# Questions for a Nanobody on a Cupin Domain

The target is a cupin domain-containing protein from Bacillaceae: MDETKNIIVSKNNESYLPDAASKGAASRWLESKDLRMRVVVYPSGYEADHVCYQGHAFYIDSGNIKIKIGEEITEWNEGDGFIIPDEIPHVVFNPNQEEAKVIVVDHHG
The starting nanobody, with residues counted straight along the chain: DVQLQESGGGLVQAGGSLRLSCAASGSTSDIYKMGWWRQAPGKEREFVARIYKDGSTELADSVKGRFTISIDSAENTLALQMNRLKPEDTAVYYCFARSRPFYWGQGTQVTVSS

Here is the predicted structure of the unmutated complex.
Amino acid sequence: MDETKNIIVSKNNESYLPDAASKGAASRWLESKDLRMRVVVYPSGYEADHVCYQGHAFYIDSGNIKIKIGEEITEWNEGDGFIIPDEIPHVVFNPNQEEAKVIVVDHHG
Amino acid sequence: DVQLQESGGGLVQAGGSLRLSCAASGSTSDIYKMGWWRQAPGKEREFVARIYKDGSTELADSVKGRFTISIDSAENTLALQMNRLKPEDTAVYYCFARSRPFYWGQGTQVTVSS
């Protein structure tokens, strides 16, 4: 059987659209039954408008973001990767003048 | 497109019991986890209990032995039985359902008087 028939792709020339999960950010994405992979652009001064409870894997393609969990703020730079499990409340923000491009993988179940 | 409706909150004397319910409607077939979080005045929202599709449960240490979480799959109704209530259990209790996103109820107030 040809295993390549089930590959889902998103090319780098696809348009960014308003991101439903990150109001004020833009993304392009691809999605299977089990996973969603987003390329998210967090603009300068981005701040999430609510606390997120959904688990994600993050990889910082460019720029810098900060993540608040409880009282702790951590900084994540280009080349960093991290995973936030489900039901760990967090807030993403980009206080910098440069935008940040972040690969985000969401678990669907 | 899941709606959650909580009920059963109220005022209860310390040592008493309450049973919270959360009815799920809409696109419920993909829900694989449901549960409760609570928020006391001036505090961050904290985990209380969760139940998975396979029936397994997890409870916060502060409520183990006092609270029980269950689901009636025939009615898509989540329940939280709260026994031996303490004043520190006073909070707004929020139901959640996890499918692709998280869905949240609007909360129900529980007040435990001494």
């Amino acid at each position: 059987m040809d295993e390549t028939k089930n590959i889902i792709v998103s090319k780098n020339n696809e348009s960014y659209l308003p991101d439903a999960a990150s109001k004020g950010a833009a993304s392009r994405w691809l999605e299977s039954k089990d996973l969603r992979m987003r390329v998210v652009v967090y603009p300068s001064g981005y701040e999430a408008d609510h606390v997120c409870y959904q688990g994600h894997a993050f990889y910082i393609d460019s720029g810098n973001i900060k993540i608040k969990i409880g009282e702790e703020i951590t900084e994540w730079n280009e080349g960093d990767g991290f995973i936030i499990p489900d039901e760990i409340p967090h807030v993403v923000f980009n206080p910098n003048q440069e935008e940040a491009k972040v690969i985000v993988v969401d678990h669907h179940g | 497109d899941v709606q959650l409706q909580e009920s059963g909150g109220g005022l209860v004397q310390a040592g008493g019991s309450l049973r919270l319910s959360c009815a799920a409607s809409g696109s419920t077939s993909d829900i694989y986890k449901m549960g409760w979080w609570r928020q006391a005045p001036g505090k961050e929202r904290e985990f209380v209990a969760r139940i998975y599709k396979d029936g397994s449960t997890e409870l916060a240490d502060s409520v183990k032995g006092r609270f029980t979480i269950s689901i009636d799959s025939a009615e898509n109704t989540l329940a939280l039985q709260m026994n031996r209530l303490k004043p520190e259990d006073t909070a707004v209790y929020y139901c959640f359902a996890r499918s692709r996103p998280f869905y949240w109820g609007q909360g129900t107030q529980v007040t435990v008087s001494s």

Every structure and every binding outcome here is computed from modelled complexes of the two proteins, not measured.

1. Start with Y32R + R98L on the starting design, our first baseline. Y32, in the binder's first CDR loop, packs against the target's H108 and G109. R98, in the third, lies on the target's Q54, forms a salt bridge with D86 and hydrogen-bonds to the backbone of H107. Tell me plainly: does this pair help or harm the binder's predicted binding? It harms it, plainly though not drastically, and the baseline stays. The model settles on no trustworthy pose, so the new contacts can't be read. One likely reason is that leucine has no charge to offer D86.

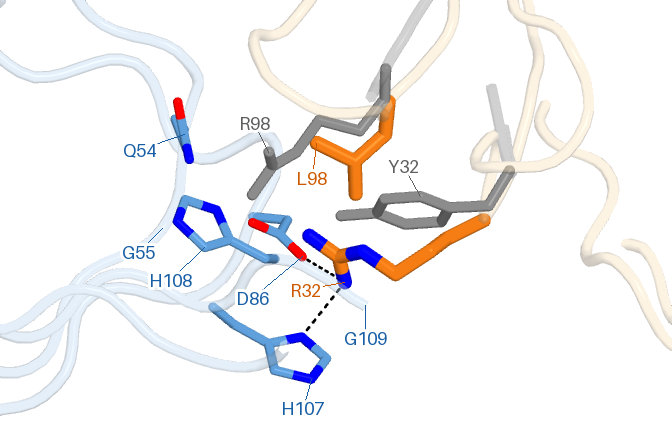
Y32R + R98L, with the old side chains in gray, the new ones in orange and the target's Q54, G55, D86, H107, H108 and G109 in blue. Here and below, any dashes link polar atoms that lie close in one sampled model; the discussion ignores those that don't recur across predictions.

2. Next, Y32I + F96H. Y32 still rests on the target's H108 and G109, while F96, in the third CDR loop, packs on E87. I'd be much obliged if you could tell me whether this pair improves the binder's predicted affinity. No, affinity is predicted to drop a long way, and the baseline is kept. The modelled pose is too uncertain to show what the new residues touch. Perhaps position 32 misses its aromatic ring, which isoleucine lacks, but F96H may share the blame.

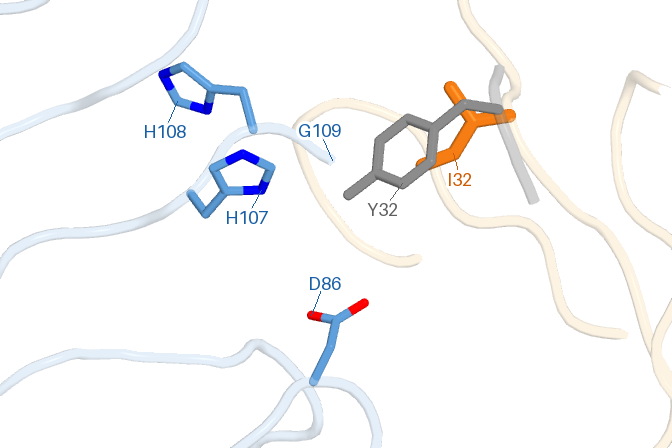
Y32I beside the target's D86, H107, H108 and G109.

3. Now S99K + P101A, both in the third CDR loop. S99 only grazes the target's H108, and P101 only grazes Q54. Compared with the baseline, has this version improved its predicted binding? Yes, it has plainly improved, and both swaps carry forward. Yet the contacts hardly say why: K99 lightly meets H107 and H108, A101 still just brushes Q54, and the binder's K33 even loses its packing on E87.

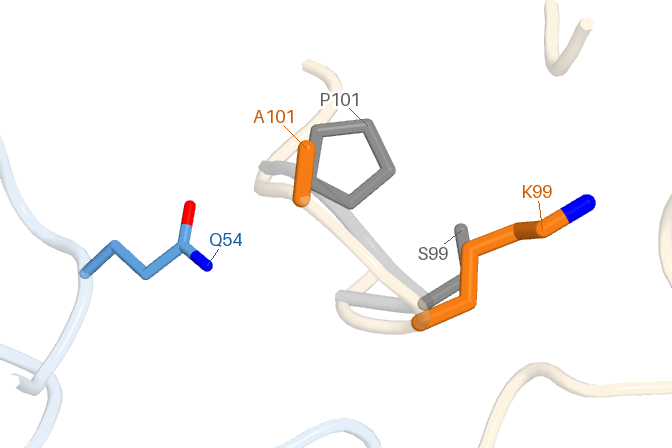
S99K + P101A beside the target's Q54.

4. Take R50D + R98L. R50, in the second CDR loop, packs on the target's E87 and forms a salt bridge with it. R98 covers Q54, pairs with D86 and hydrogen-bonds to the backbone of H107. Does the double swap cost us anything in predicted binding? Yes, a great deal, so the baseline stands. No dependable pose emerges. The likely trouble is charge: two positive side chains that faced acids are gone.

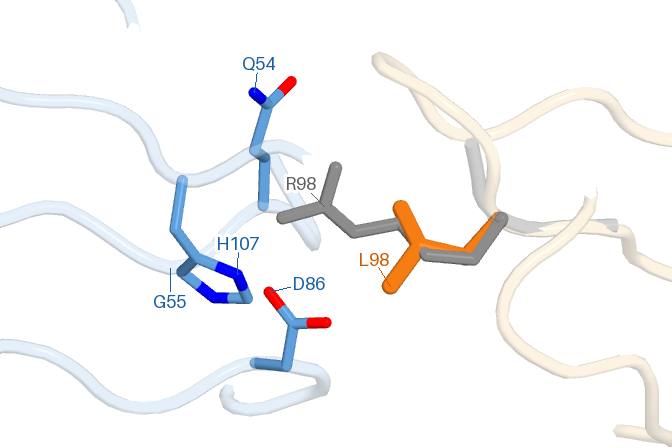
R98L, laid onto the earlier design's pose, beside the target's Q54, G55, D86 and H107.

5. What about D30T + R50D? D30, in the first CDR loop, has no steady contact with the target; R50 has its packing and salt bridge with E87. Would this variant outcompete the baseline for the target? Plausibly not: it is predicted to lose by a wide margin, and the baseline remains. The new pose can't be trusted in detail, but an aspartate at 50 would probably repel the target's E87, since both are negative.

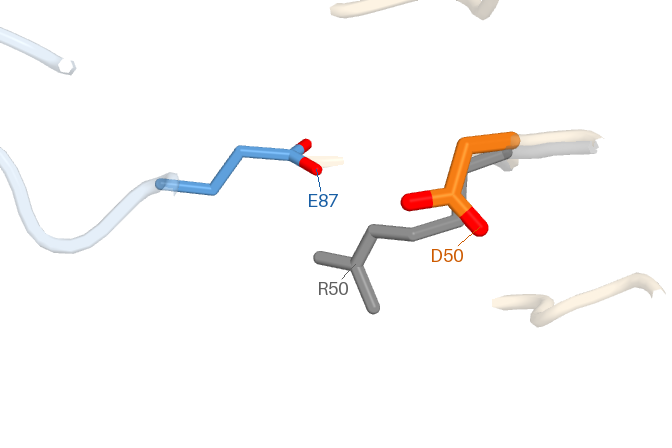
R50D, laid onto the earlier design's pose, beside the target's E87.

6. Consider R50S + F102M. R50 holds E87 as before, and F102, in the third CDR loop, packs across the target's Y53, Q54, D86 and E87. Tell me plainly, does this help or harm? It is predicted to harm binding severely, and neither swap is kept. The model gives no clear new contacts. Serine carries no charge with which to replace R50's salt bridge, which may be part of the story; F102M could be another part.

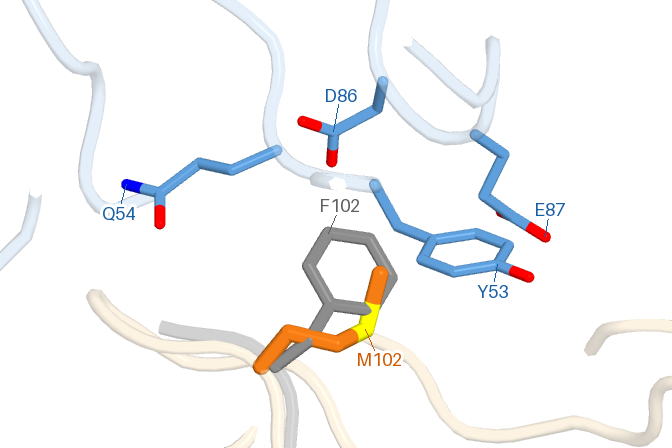
F102M, laid onto the earlier design's pose, beside the target's Y53, Q54, D86 and E87.

7. Here is D30G + K33N, both in the first CDR loop. D30 touches nothing steadily, whereas K33 forms salt bridges with the target's D86 and E87. Could you tell me whether the pair improves the predicted affinity? No, affinity is predicted to fall far, and the baseline is unchanged. Again the pose is unreliable. Asparagine is polar but uncharged, so it presumably can't make up for lysine's pull on two acids.

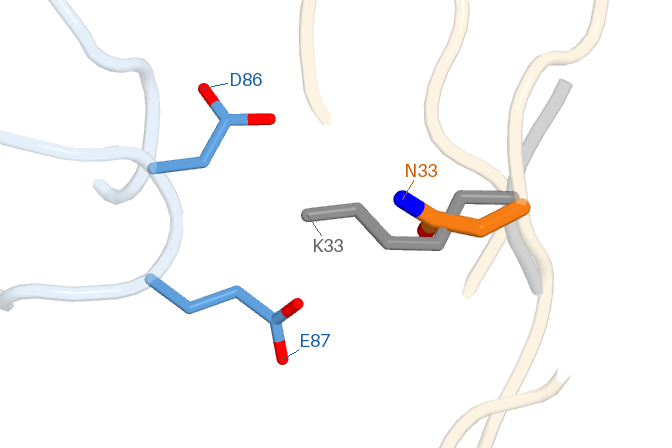
K33N, laid onto the earlier design's pose, beside the target's D86 and E87.

8. Try Y32K + R100P. In the current baseline, Y32 hydrogen-bonds to the target's H107 and packs on H108 and G109. R100, in the third CDR loop, forms a salt bridge with E31, packs on H108 and hydrogen-bonds to Q54 through its own backbone. Set beside the baseline, has predicted binding improved? No, it has declined sharply, and the baseline holds. This time the contacts are legible: K32 keeps only G109, while P100 keeps H108 and the backbone bond to Q54. Proline has no charge for E31, a probable part of the loss.

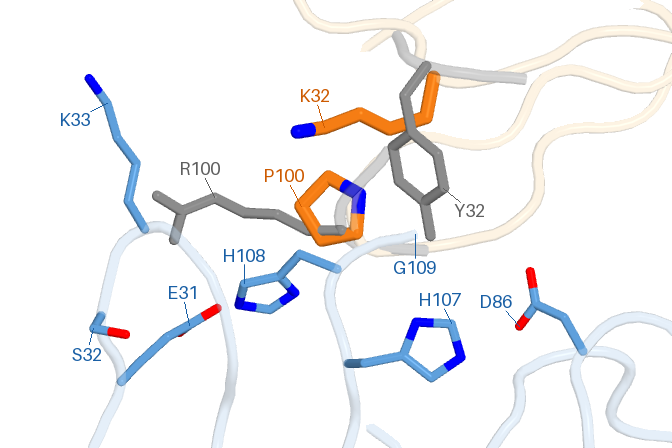
Y32K + R100P beside the target's E31, S32, K33, D86, H107, H108 and G109.

9. Look at D30G + F102L. D30 has no steady partner; F102 covers the target's Y53, Q54, D86 and E87. Does this swap of two residues cost us predicted binding? Yes, binding is largely lost in the prediction, and we go back to the baseline. No firm contacts can be read. Leucine is greasy like phenylalanine but has no aromatic ring, and that may matter here.

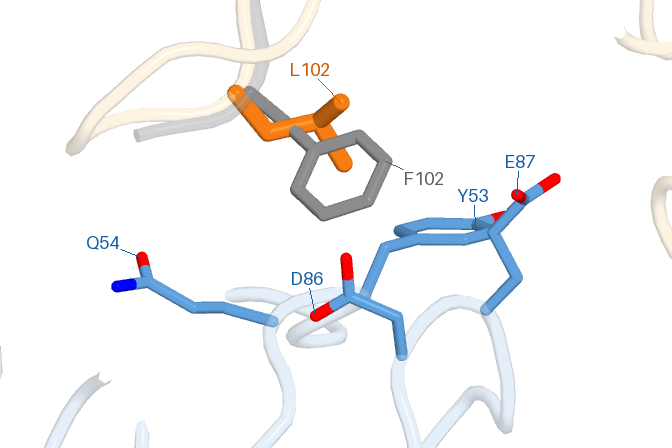
F102L, laid onto the earlier design's pose, beside the target's Y53, Q54, D86 and E87.

10. Suppose we make R50L + F102Y. R50 has its salt bridge and packing on E87, and F102 its broad cover over Y53, Q54, D86 and E87. Would this version outcompete the baseline? Plausibly no; it is predicted to trail far behind, and the baseline survives. With no confident placement, we can only infer that leucine, being uncharged, leaves E87 unpaired. F102Y's own share stays unknown.

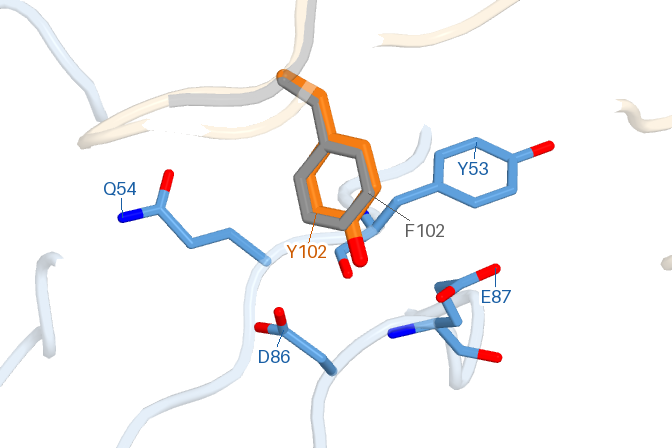
F102Y, laid onto the earlier design's pose, beside the target's Y53, Q54, D86 and E87.

11. And R98S + F102Y? R98 lies on Q54, pairs with D86 and bonds to the backbone of H107; F102 packs on its usual four target residues. Plainly, help or harm? Harm, and heavy harm, by the prediction, so nothing carries forward. The model is unsure of the pose. Serine is short and uncharged, so R98's salt bridge is probably missed.

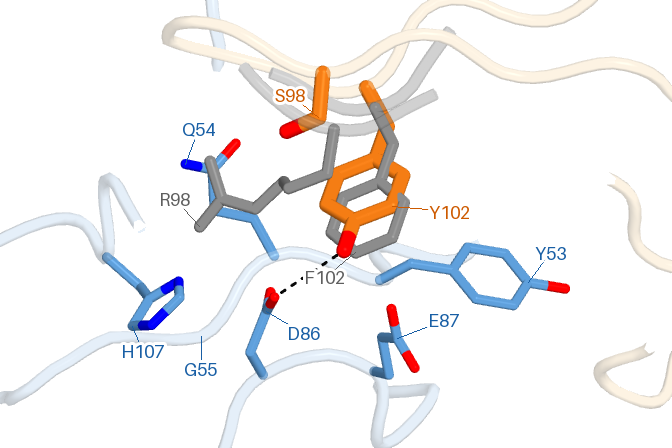
R98S + F102Y beside the target's Y53, Q54, G55, D86, E87 and H107.

12. Put F102Y with a different partner: K33T + F102Y. K33 forms salt bridges with the target's D86 and E87, and F102 packs beside them, on Y53 and Q54 too. May I ask whether predicted affinity improves? No, it drops steeply, and the baseline is retained. The new contacts are not resolved. Threonine has no charge to set against those acids, a likely weakness, though the tyrosine is not cleared.

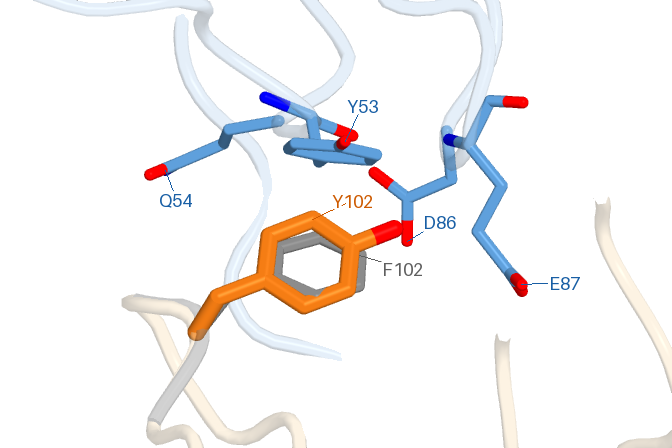
F102Y, laid onto the earlier design's pose, beside the target's Y53, Q54, D86 and E87.

13. One more pairing, Y32M + F102Y. Y32 bonds to H107 and packs on H108 and G109; F102 has its four neighbors. Has this version improved on the baseline in predicted binding? No, binding is predicted to be far worse, and the baseline stays. The pose is readable, and instructive. Y102 keeps all four contacts and adds a hydrogen bond to D86, and K33 gains packing on E87. M32, however, keeps only G109. The visible loss is at 32, where methionine brings no aromatic ring, though the tyrosine could still carry a hidden cost.

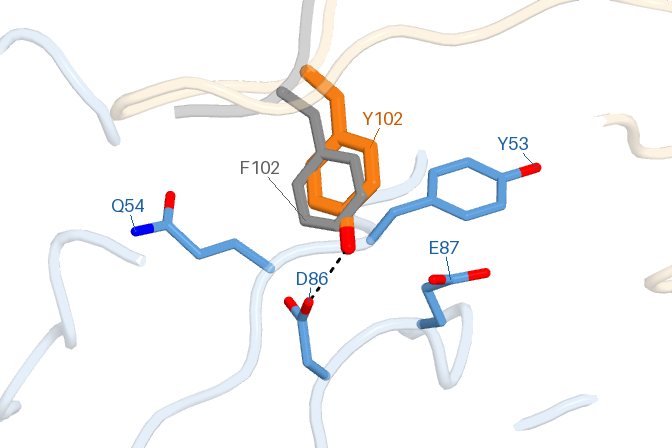
F102Y beside the target's Y53, Q54, D86 and E87.

14. Then D30E + Y32F. D30 has no steady contact, and Y32 has its hydrogen bond to H107 and its packing on H108 and G109. Does the pair cost us anything? No, it is predicted to gain binding, plainly, and both swaps join the baseline. E30 still touches nothing steadily. F32 gives up the hydrogen bond but packs on H107, H108 and G109 together, so the aromatic ring may matter more here than the hydroxyl.

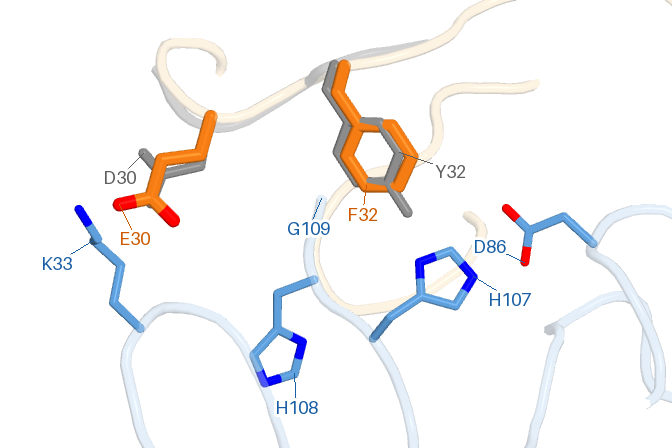
D30E + Y32F beside the target's K33, D86, H107, H108 and G109.

15. Consider R50G + R98E. R50 packs on and pairs with E87. R98 covers Q54, pairs with D86, and now hydrogen-bonds to H107's side as well as its backbone. Would this variant outcompete the baseline? Plausibly it would lose, and by a large predicted margin; the baseline stands. The pose is not reliable. Glutamate at 98 would probably be repelled by D86, like charge against like.

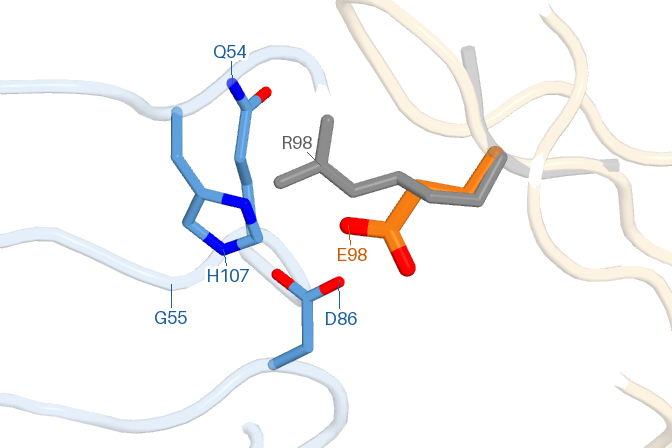
R98E, laid onto the earlier design's pose, beside the target's Q54, G55, D86 and H107.

16. Now F32T + R50Y. F32 packs on the target's H107, H108 and G109, and R50 holds E87. Tell me plainly which way this goes. It is predicted to harm binding badly, and both residues revert. No secure contacts appear. Tyrosine at 50 is large and aromatic but uncharged, so it likely fails to replace the salt bridge.

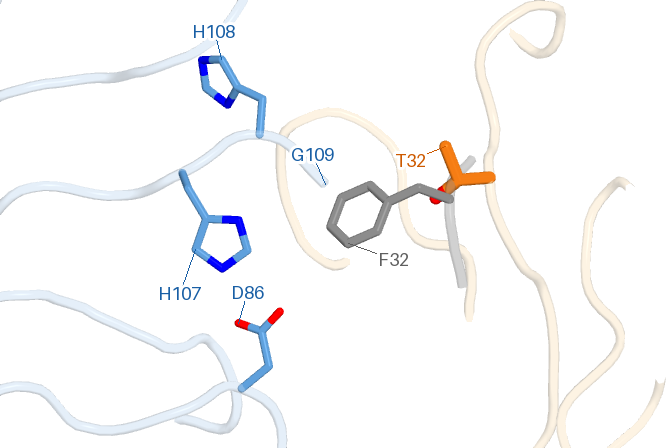
F32T beside the target's D86, H107, H108 and G109.

17. Next, R98P + A101N. R98 has its salt bridge with D86, its cover on Q54 and its bonds to H107; A101 just brushes Q54. Would you say the predicted affinity improves? No, it falls heavily, and the baseline is kept. The new pose is unclear. Proline can't supply arginine's charge, which may explain much of it, but N101 can't be judged from this pairing.

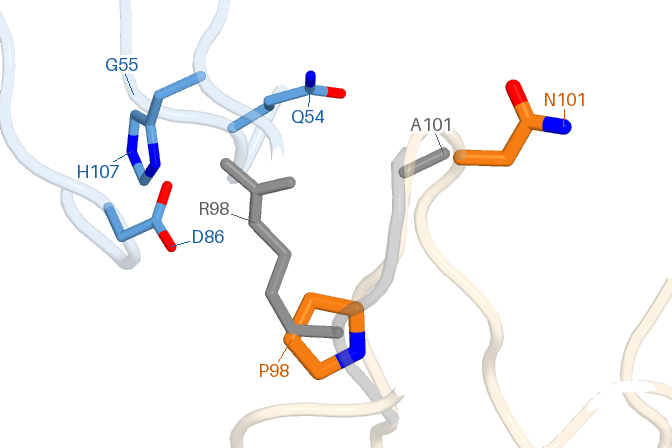
R98P + A101N, laid onto the earlier design's pose, beside the target's Q54, G55, D86 and H107.

18. Keep R98 and ask about K99G + A101N. K99 only grazes the target's H108, and A101 only grazes Q54. Against the baseline, has predicted binding improved? Yes, plainly, and both swaps are adopted. N101 now hydrogen-bonds to the target's R36, while G99 lightly touches H107 and H108. Nearby, R98 gains packing on D86, and the backbones of R100 and F102 gain hydrogen bonds to R36 and Q54, though F102 no longer packs on D86. Asparagine's polar side chain plausibly helps, but glycine's share is not isolated.

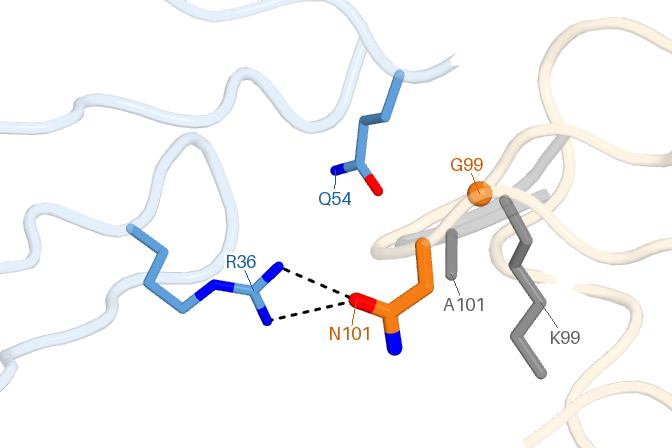
K99G + A101N beside the target's R36 and Q54.

This last baseline is the best design overall, predicted to bind far better than the start: DVQLQESGGGLVQAGGSLRLSCAASGSTSEIFKMGWWRQAPGKEREFVARIYKDGSTELADSVKGRFTISIDSAENTLALQMNRLKPEDTAVYYCFARGRNFYWGQGTQVTVSS

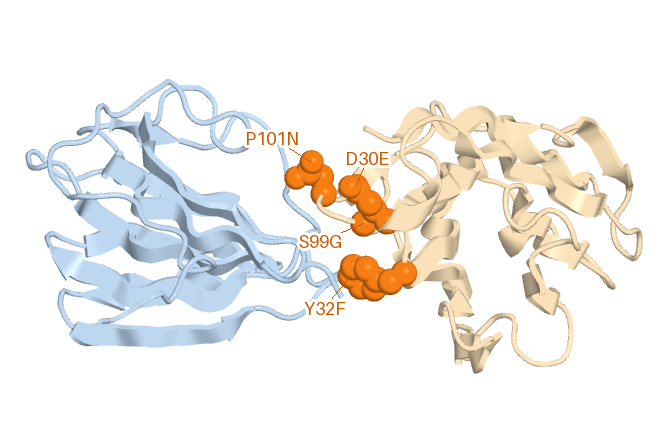
The whole final complex, with the target in pale blue, the binder in pale orange and the side chains that differ from the start as orange spheres.

So what does this target want? The predictions favor positive side chains facing its acids: K33 toward D86 and E87, R50 toward E87, R98 toward D86, and probably R100 toward E31. Every replacement tried at these four positions came out worse, though always alongside another swap. Avoid uncharged residues there, and acidic ones at 50 and 98 especially.

They also favor an aromatic ring at 32, against H107, H108 and G109; phenylalanine is in the best design, and no non-aromatic residue tried there did well. Keep F102 over Y53, Q54 and E87: methionine, leucine and tyrosine all appeared in weaker variants, though none was tested alone. F96 on E87 deserves similar caution, on thinner evidence. W37 and W104, both packing on Y53, were never varied.

Position 101 seems to suit asparagine, which can reach R36, provided R98 stays. Position 99 is more tolerant, since lysine and then glycine each arrived in an improved pair. One question remains for the room: the binder's E44 sits near the target's E71, like charge near like, and no swap has tested it.